Side-chain chemistry of a nanobody against a Vagococcus DUF2922 protein

The site on this DUF2922 domain-containing protein from Vagococcus posed a largely polar problem. Its helices, strands and loops presented carboxylates, hydroxyls and exposed backbone, with only scattered nonpolar surface. Such groups are already well served by water, so a binder has to replace the hydrogen bonds it displaces.

The target sequence was: MKQLRLVFSNSEDKQTTFRQNLCQEDLPREVIEAAMTVISDSHLFVKDGIDLYATPKAAYYTETIVTPIFGDTTI

The starting nanobody was: DVQLVESGGGVVQPGGSLRLSCVASGYTSSIHTIGWYRQAPGKEREKVAHINSGGHEYYADSAKGRFTISRDESKNTVYLQMNSLRPEDTAAYYCRAERAFGDEEYWGQGTLVTVSS

Computed backbone of the complex, before any changes:
Amino acid sequence: MKQLRLVFSNSEDKQTTFRQNLCQEDLPREVIEAAMTVISDSHLFVKDGIDLYATPKAAYYTETIVTPIFGDTTI
Amino acid sequence: DVQLVESGGGVVQPGGSLRLSCVASGYTSSIHTIGWYRQAPGKEREKVAHINSGGHEYYADSAKGRFTISRDESKNTVYLQMNSLRPEDTAAYYCRAERAFGDEEYWGQGTLVTVSS
């Protein structure tokens, strides 16, 4: 399963990560940047006075590859 | 390729007010977050406030209720209005700018604020 990870700096200058699963195809860079800008420019993600996603920093995909040796590994 | 120049520091009595300015010049596109930090002698630099491109303001506990950050986009300038100043607010004040979508950050030279009776 491929996950999209969006990395932000929070309002205390610490790294935070927004995670989203993707099912089919990679998004273009421009779409990812636009989504991160919407997230960072909103006031919706405040916890204990801290804006979790204040400044967009980076984005990447992660993928886990399972190579079966024997038996059914799907569940 | 971004330069930040702070101004507005000075000597003020307790209870007084100052307004700091941070003027950004150069390649300012994609600057996303601008903030104020301060460092008193013998202390670590600490965040005071910031404003992001969406206009969301953050204040450290030491600044809440006394300091106000604001932005004039037409002048590429960010202000810190400091009211009800206390001797413990004495520090060098620095402007910091961050770009979105990378690790680039820029610092100004600092402006000195002294609060003494």

All structures were computed, and every change in binding reflects how a model rated the predicted interface, not a measurement. Residues are numbered sequentially along each chain, without an antibody numbering scheme. Each trial mutated the best design so far and was compared with it.

Trial 1 changed binder Thr33 to Tyr and His56 to Trp, and predicted binding was greatly reduced. Thr33, in CDR1, had hydrogen-bonded to target Thr55, while His56, in CDR2, had rested against target His43 and Asp51 and hydrogen-bonded to the latter. The larger rings may not have fitted, but the model could not place the variant reliably.

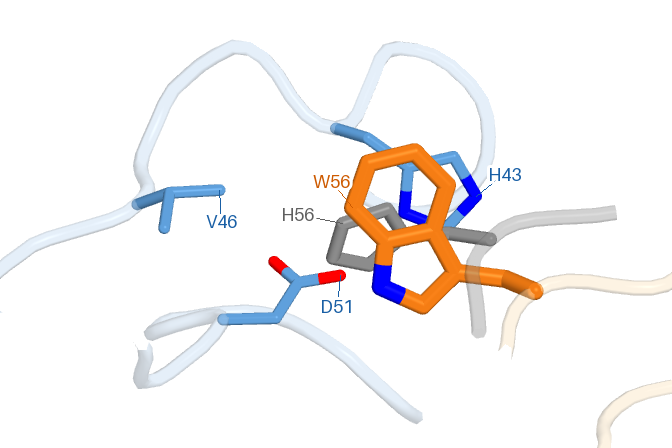
His56 to Trp beside target His43, Val46 and Asp51, with the old side chain gray, the new one orange and target residues blue. The close-ups each come from a single predicted structure, whose polar contacts are dashed; the text counts only contacts that most of the models share.

In trial 2, Thr33 to Lys and His56 to Tyr made the modelled interaction much weaker. The same hydrogen-bonding residues were replaced with different chemistry, and again no dependable complex emerged. Either mutation could have been responsible.

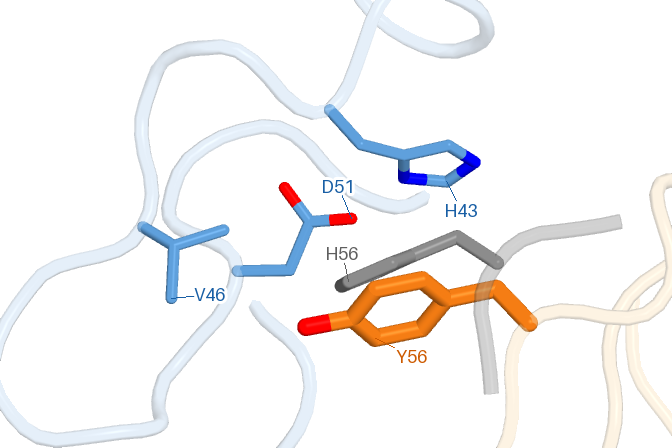
His56 to Tyr near target His43, Val46 and Asp51.

Trial 3 paired Gly55 to Val with Tyr58 to Phe, both in CDR2, and the variant was expected to be a far weaker binder. Gly55 had only grazed target His43, and Tyr58 had leaned on target Ser11. Valine may have strained a loop that relied on glycine's flexibility, although the uncertain placement left this open.

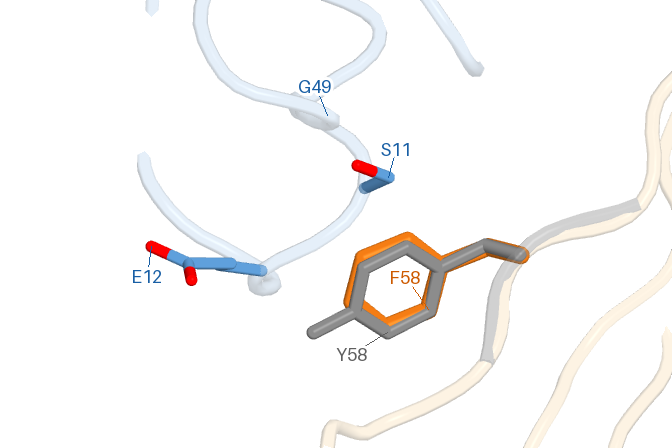
Tyr58 to Phe, overlaid on the earlier pose, with target Ser11, Glu12 and Gly49.

Trial 4 introduced His32 to Asn and Asp103 to Asn, leaving predicted binding essentially unchanged. Binder His32 had hydrogen-bonded to target Ser40 and contacted Thr55 and Pro56. Asparagine kept the Thr55 contact and bonded to the backbone of target Ala54 instead, apparently an even exchange. CDR3 position 103 merely brushed target Lys57 with either side chain. Neither mutation was kept.

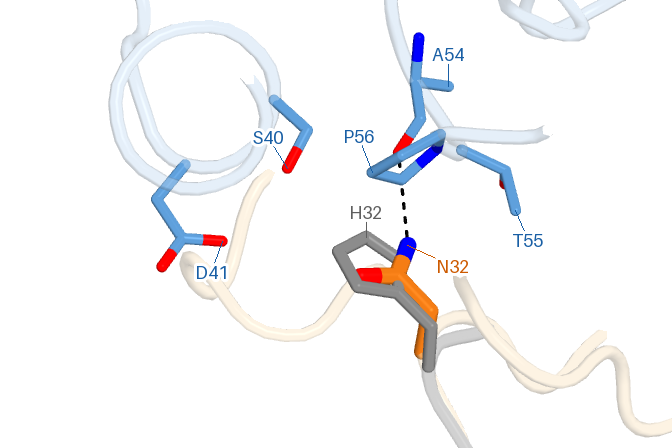
His32 to Asn among target Ser40, Ala54, Thr55 and Pro56.

With Tyr58 to Trp alone, in trial 5, the modelled interaction stayed about as strong. Tryptophan still lay against target Ser11 and added hydrogen bonds to it and to the backbone of target Gly49. Elsewhere, binder His32 and Glu98 gained hydrogen bonds, while framework Lys47 lost its packing against target Asp13. The added bonds brought no clear benefit, and the starting design remained the best so far.

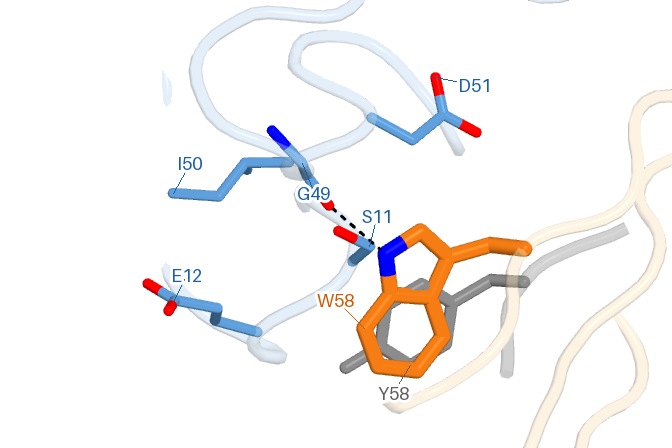
Tyr58 to Trp near target Ser11, Glu12 and Gly49.

Trial 6, His50 to Ser with Tyr58 to Gln, was predicted to diminish binding sharply. Both binder rings had rested on target Ser11. Smaller or more flexible replacements plausibly left that loop unsupported, though there was no trustworthy structure to inspect.

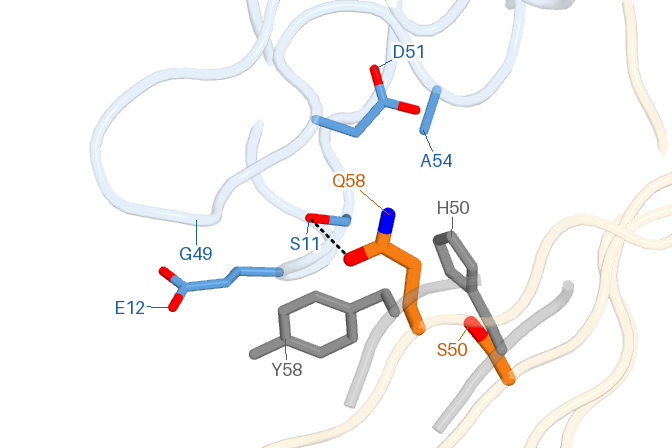
His50 to Ser and Tyr58 to Gln around target Ser11, Glu12 and Asp51.

In trial 7, Asn52 to Trp and Arg96 to Lys also greatly reduced predicted binding. Binder Asn52 had hydrogen-bonded to the backbone of target Ser40 and Ala54, and Arg96 had formed a salt bridge with target Asp13. The model found no convincing arrangement. Since lysine kept the charge, crowding by tryptophan or lysine's different geometry were the likelier causes.

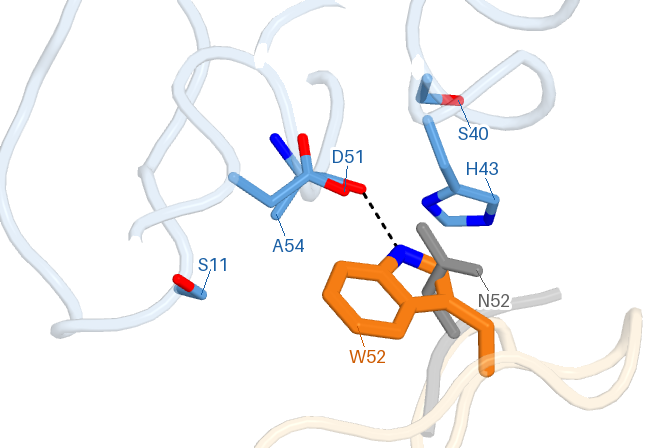
Asn52 to Trp near target Ser40, His43 and Ala54.

Trial 8 combined Thr33 to Lys with Ser53 to Thr, and the modelled interaction became far weaker. The original hydroxyls had bonded to target Thr55 and Asp41, respectively, and the variant could not be placed with confidence. Because the change at 53 was conservative, suspicion fell mainly on the lysine.

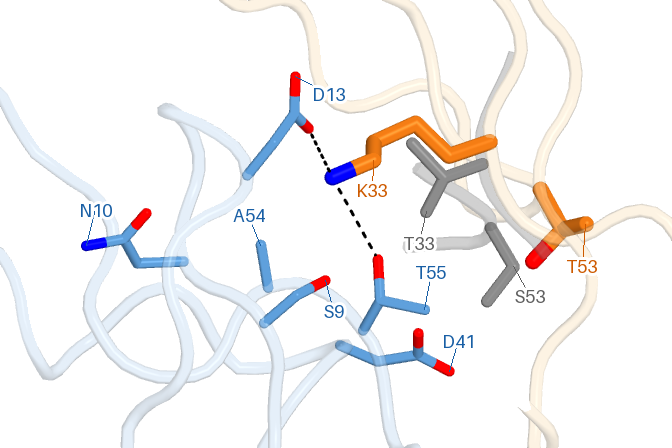
Thr33 to Lys and Ser53 to Thr with target Asp41, Ala54 and Thr55.

Thr33 to Glu and Tyr58 to Asn, in trial 9, gave a much weaker predicted binder. These replaced the partners of target Thr55 and Ser11, and no reliable complex formed in the model. Aromatic, positive and negative residues at 33 had all accompanied large losses, suggesting limited room there, though none was tried alone.

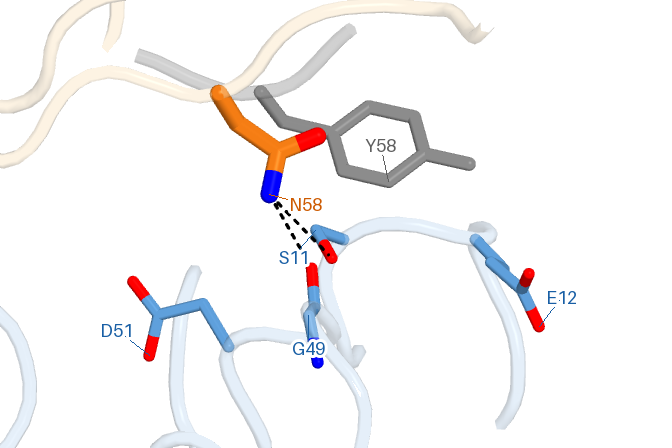
Tyr58 to Asn beside target Ser11, Glu12 and Gly49.

Trial 10 changed Asp103 to Tyr, and predicted binding improved. Where aspartate had hardly reached target Lys57, the ring packed against both Lys57 and Ala58. Covering this nonpolar surface apparently outweighed the loss of a hydrogen bond from the binder's Gly102 backbone to Lys57. Asparagine had brought no gain in trial 4, so the ring probably mattered more than removing the charge. This became the best design so far.

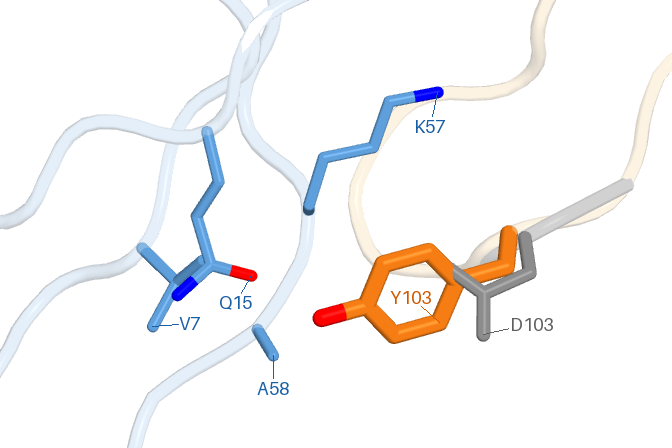
Asp103 to Tyr with target Val7, Lys57 and Ala58.

In trial 11, Ser53 to Arg and Arg96 to Ser were predicted to diminish binding severely. Neither new residue held a steady contact, so the hydrogen bond to target Asp41 and the salt bridge to target Asp13 both disappeared. Binder His32 and Asn52 also lost their bonds to target Ser40 and Ala54, although Gly102 regained its bond to Lys57. An arginine near an aspartate had not guaranteed a salt bridge.

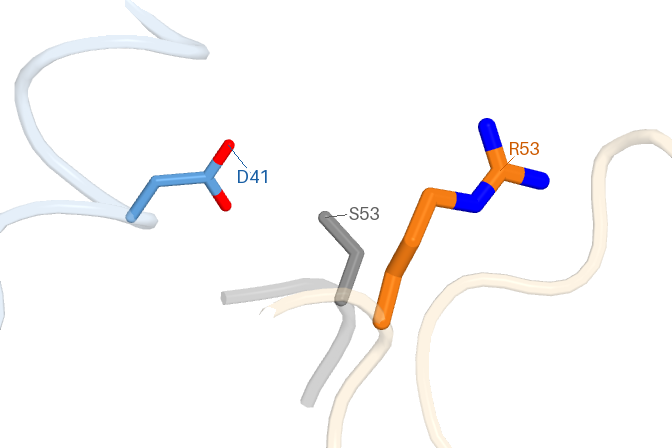
Ser53 to Arg near target Asp41.

Trial 12 made Glu98 to Asp and Tyr103 to Ser, and the modelled interaction weakened. Binder Glu98 had packed on target Thr55 and formed a salt bridge with Lys57, but the shorter aspartate scarcely reached either. Serine gave up the tyrosine's contacts with target Lys57 and Ala58. Both positions seemed to need reach.

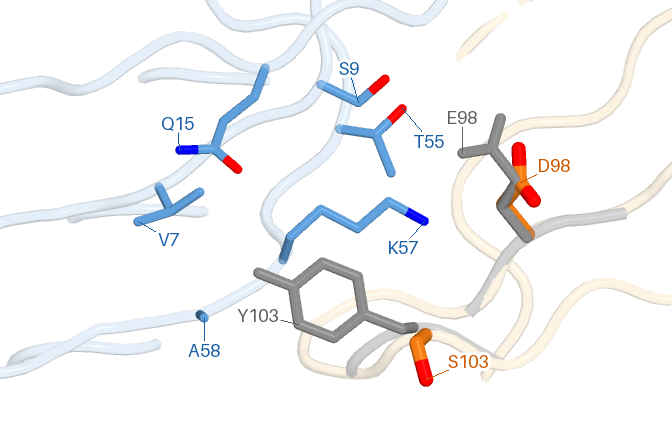
Glu98 to Asp and Tyr103 to Ser with target Thr55, Lys57 and Ala58.

With Gly55 to Ser and Glu98 to Trp, trial 13 was expected to be a weaker binder. Binder position 55 had no lasting contact before or after. Trp98 lay against target Thr55 and Lys57, giving up the salt bridge but also removing a negative charge close to target Asp13. The loss could have come from that exchange or from constraining the glycine.

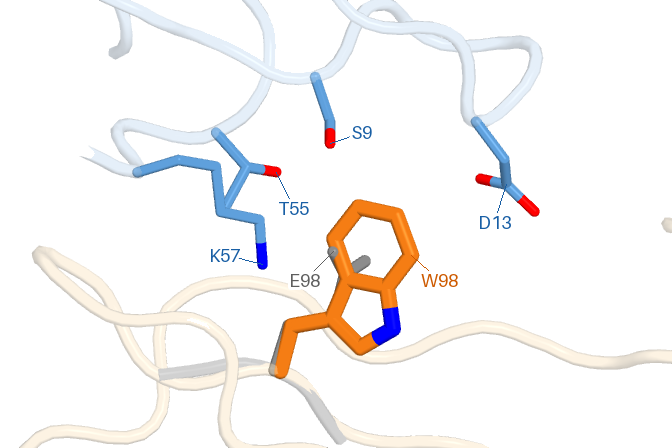
Glu98 to Trp among target Asp13, Thr55 and Lys57.

Trial 14 combined Ser53 to Tyr with Glu98 to Trp, and the modelled interaction grew stronger. Tyr53 preserved the hydrogen bond to target Asp41, and Trp98 now both packed on and hydrogen-bonded to target Thr55. Binder Tyr58 gained a bond to target Glu12, while His32 lost its hold on target Ser40 and Pro56, and Thr33 its bond to Thr55. The contrast with trial 13 showed that the outcome with Trp98 depended on the accompanying mutation, so neither could take sole credit. Both were carried forward.

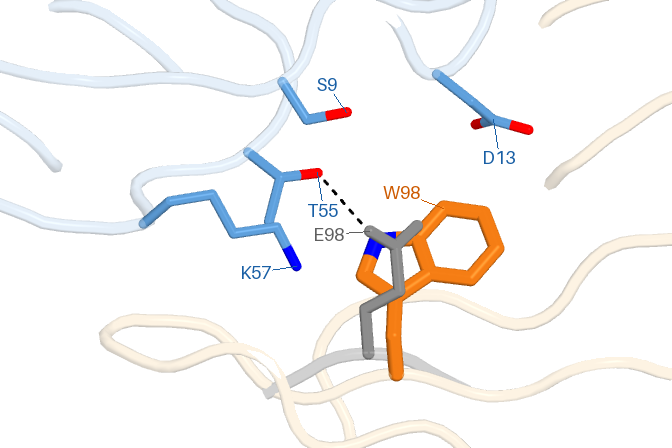
Glu98 to Trp with target Ser9, Asp13, Thr55 and Lys57.

Tyr58 to Asp and Arg99 to Ser, in trial 15, greatly reduced predicted binding. Tyr58 had covered target Ser11 and Glu12 and bonded to the latter, whereas binder Arg99 had bonded to target Lys57 through backbone. The variant's placement was uncertain, but losing the ring and putting a carboxylate near Glu12 was a plausible cause.

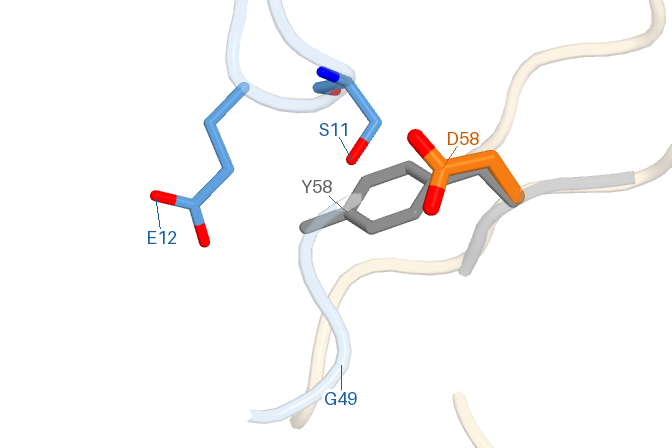
Tyr58 to Asp, overlaid on the earlier pose, with target Ser11, Glu12 and Gly49.

Trial 16 changed only Arg96 to Gly, and predicted binding was reduced. Glycine made no steady contact in place of the salt bridge to target Asp13. This supported a role for that charge pair, though glycine may also have loosened CDR3.

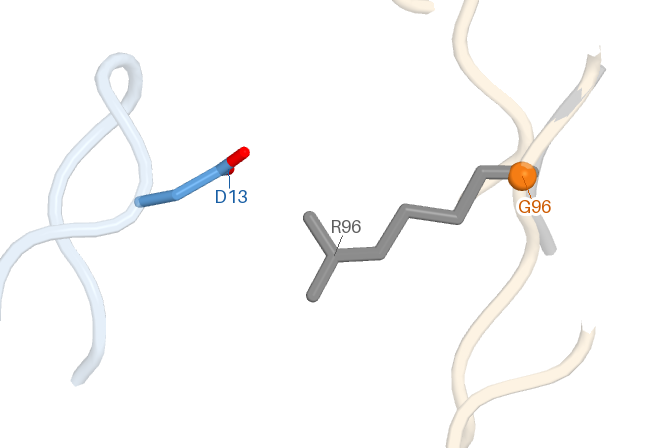
Arg96 to Gly near target Asp13.

In trial 17, Asn52 to Asp and Tyr58 to Trp were predicted to boost binding. Asn52 had by then only skimmed target His43, whereas Asp52 hydrogen-bonded to it. Trp58 still covered target Ser11 and Glu12, trading the bond to Glu12 for bonds to Ser11 and the Gly49 backbone. Binder Lys47 and Tyr53 also gained packing on target Ser11 and Asp41, respectively. Trp58 alone had been neutral in trial 5, so the gain probably involved Asp52 or the altered surroundings. Both mutations were kept.

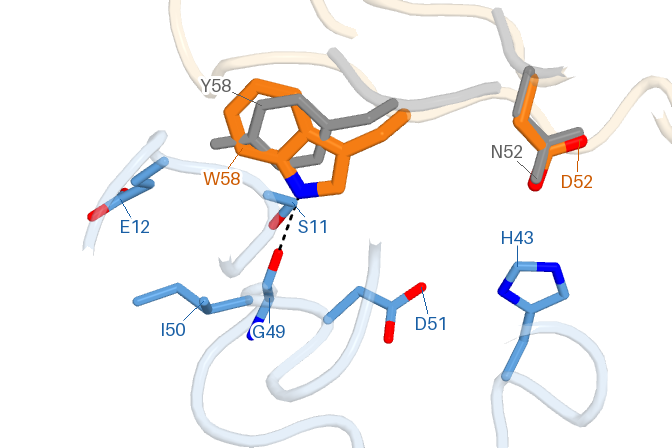
Asn52 to Asp and Tyr58 to Trp with target Ser11, Glu12, His43 and Gly49.

The best design overall carried Asp52, Tyr53, Trp58, Trp98 and Tyr103. Its interface was modelled with confidence, and it was expected to be a far stronger binder than the start.

Its sequence was: DVQLVESGGGVVQPGGSLRLSCVASGYTSSIHTIGWYRQAPGKEREKVAHIDYGGHEWYADSAKGRFTISRDESKNTVYLQMNSLRPEDTAAYYCRAWRAFGYEEYWGQGTLVTVSS

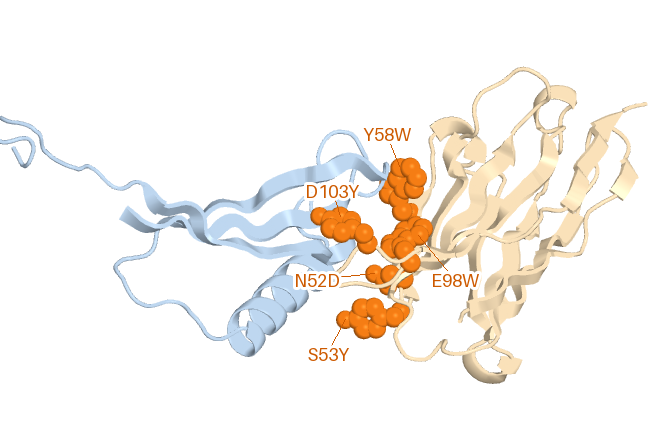
The final complex, with the target pale blue, the binder pale orange and the side chains that differ from the start as orange spheres.

Overall, the predictions favored aromatic side chains that covered this polar surface while often still hydrogen-bonding to it. In CDR3, that meant Trp98 on target Thr55 and Tyr103 on target Lys57 and Ala58. Between them, the never-mutated Phe101 lay on target Glu33, Met36 and Pro56, and the binder's backbone paired with the target's at Pro56 and Lys57. In CDR2, the favored combination was a hydrogen-bond acceptor at 52 for target His43, a tyrosine at 53 for target Asp41, and a ring able to donate a hydrogen bond at 58 for the target's Ser11 loop. Target Asp13 was best served by keeping Arg96, alongside framework Lys47 and Tyr37.

The predictions argued against removing Arg96. On the weaker evidence of paired mutations, they also disfavored large or charged residues at binder position 33, replacing Gly55 or His56, bulk at 52, short side chains at 98 and 103, and giving up the rings at 50 and 58.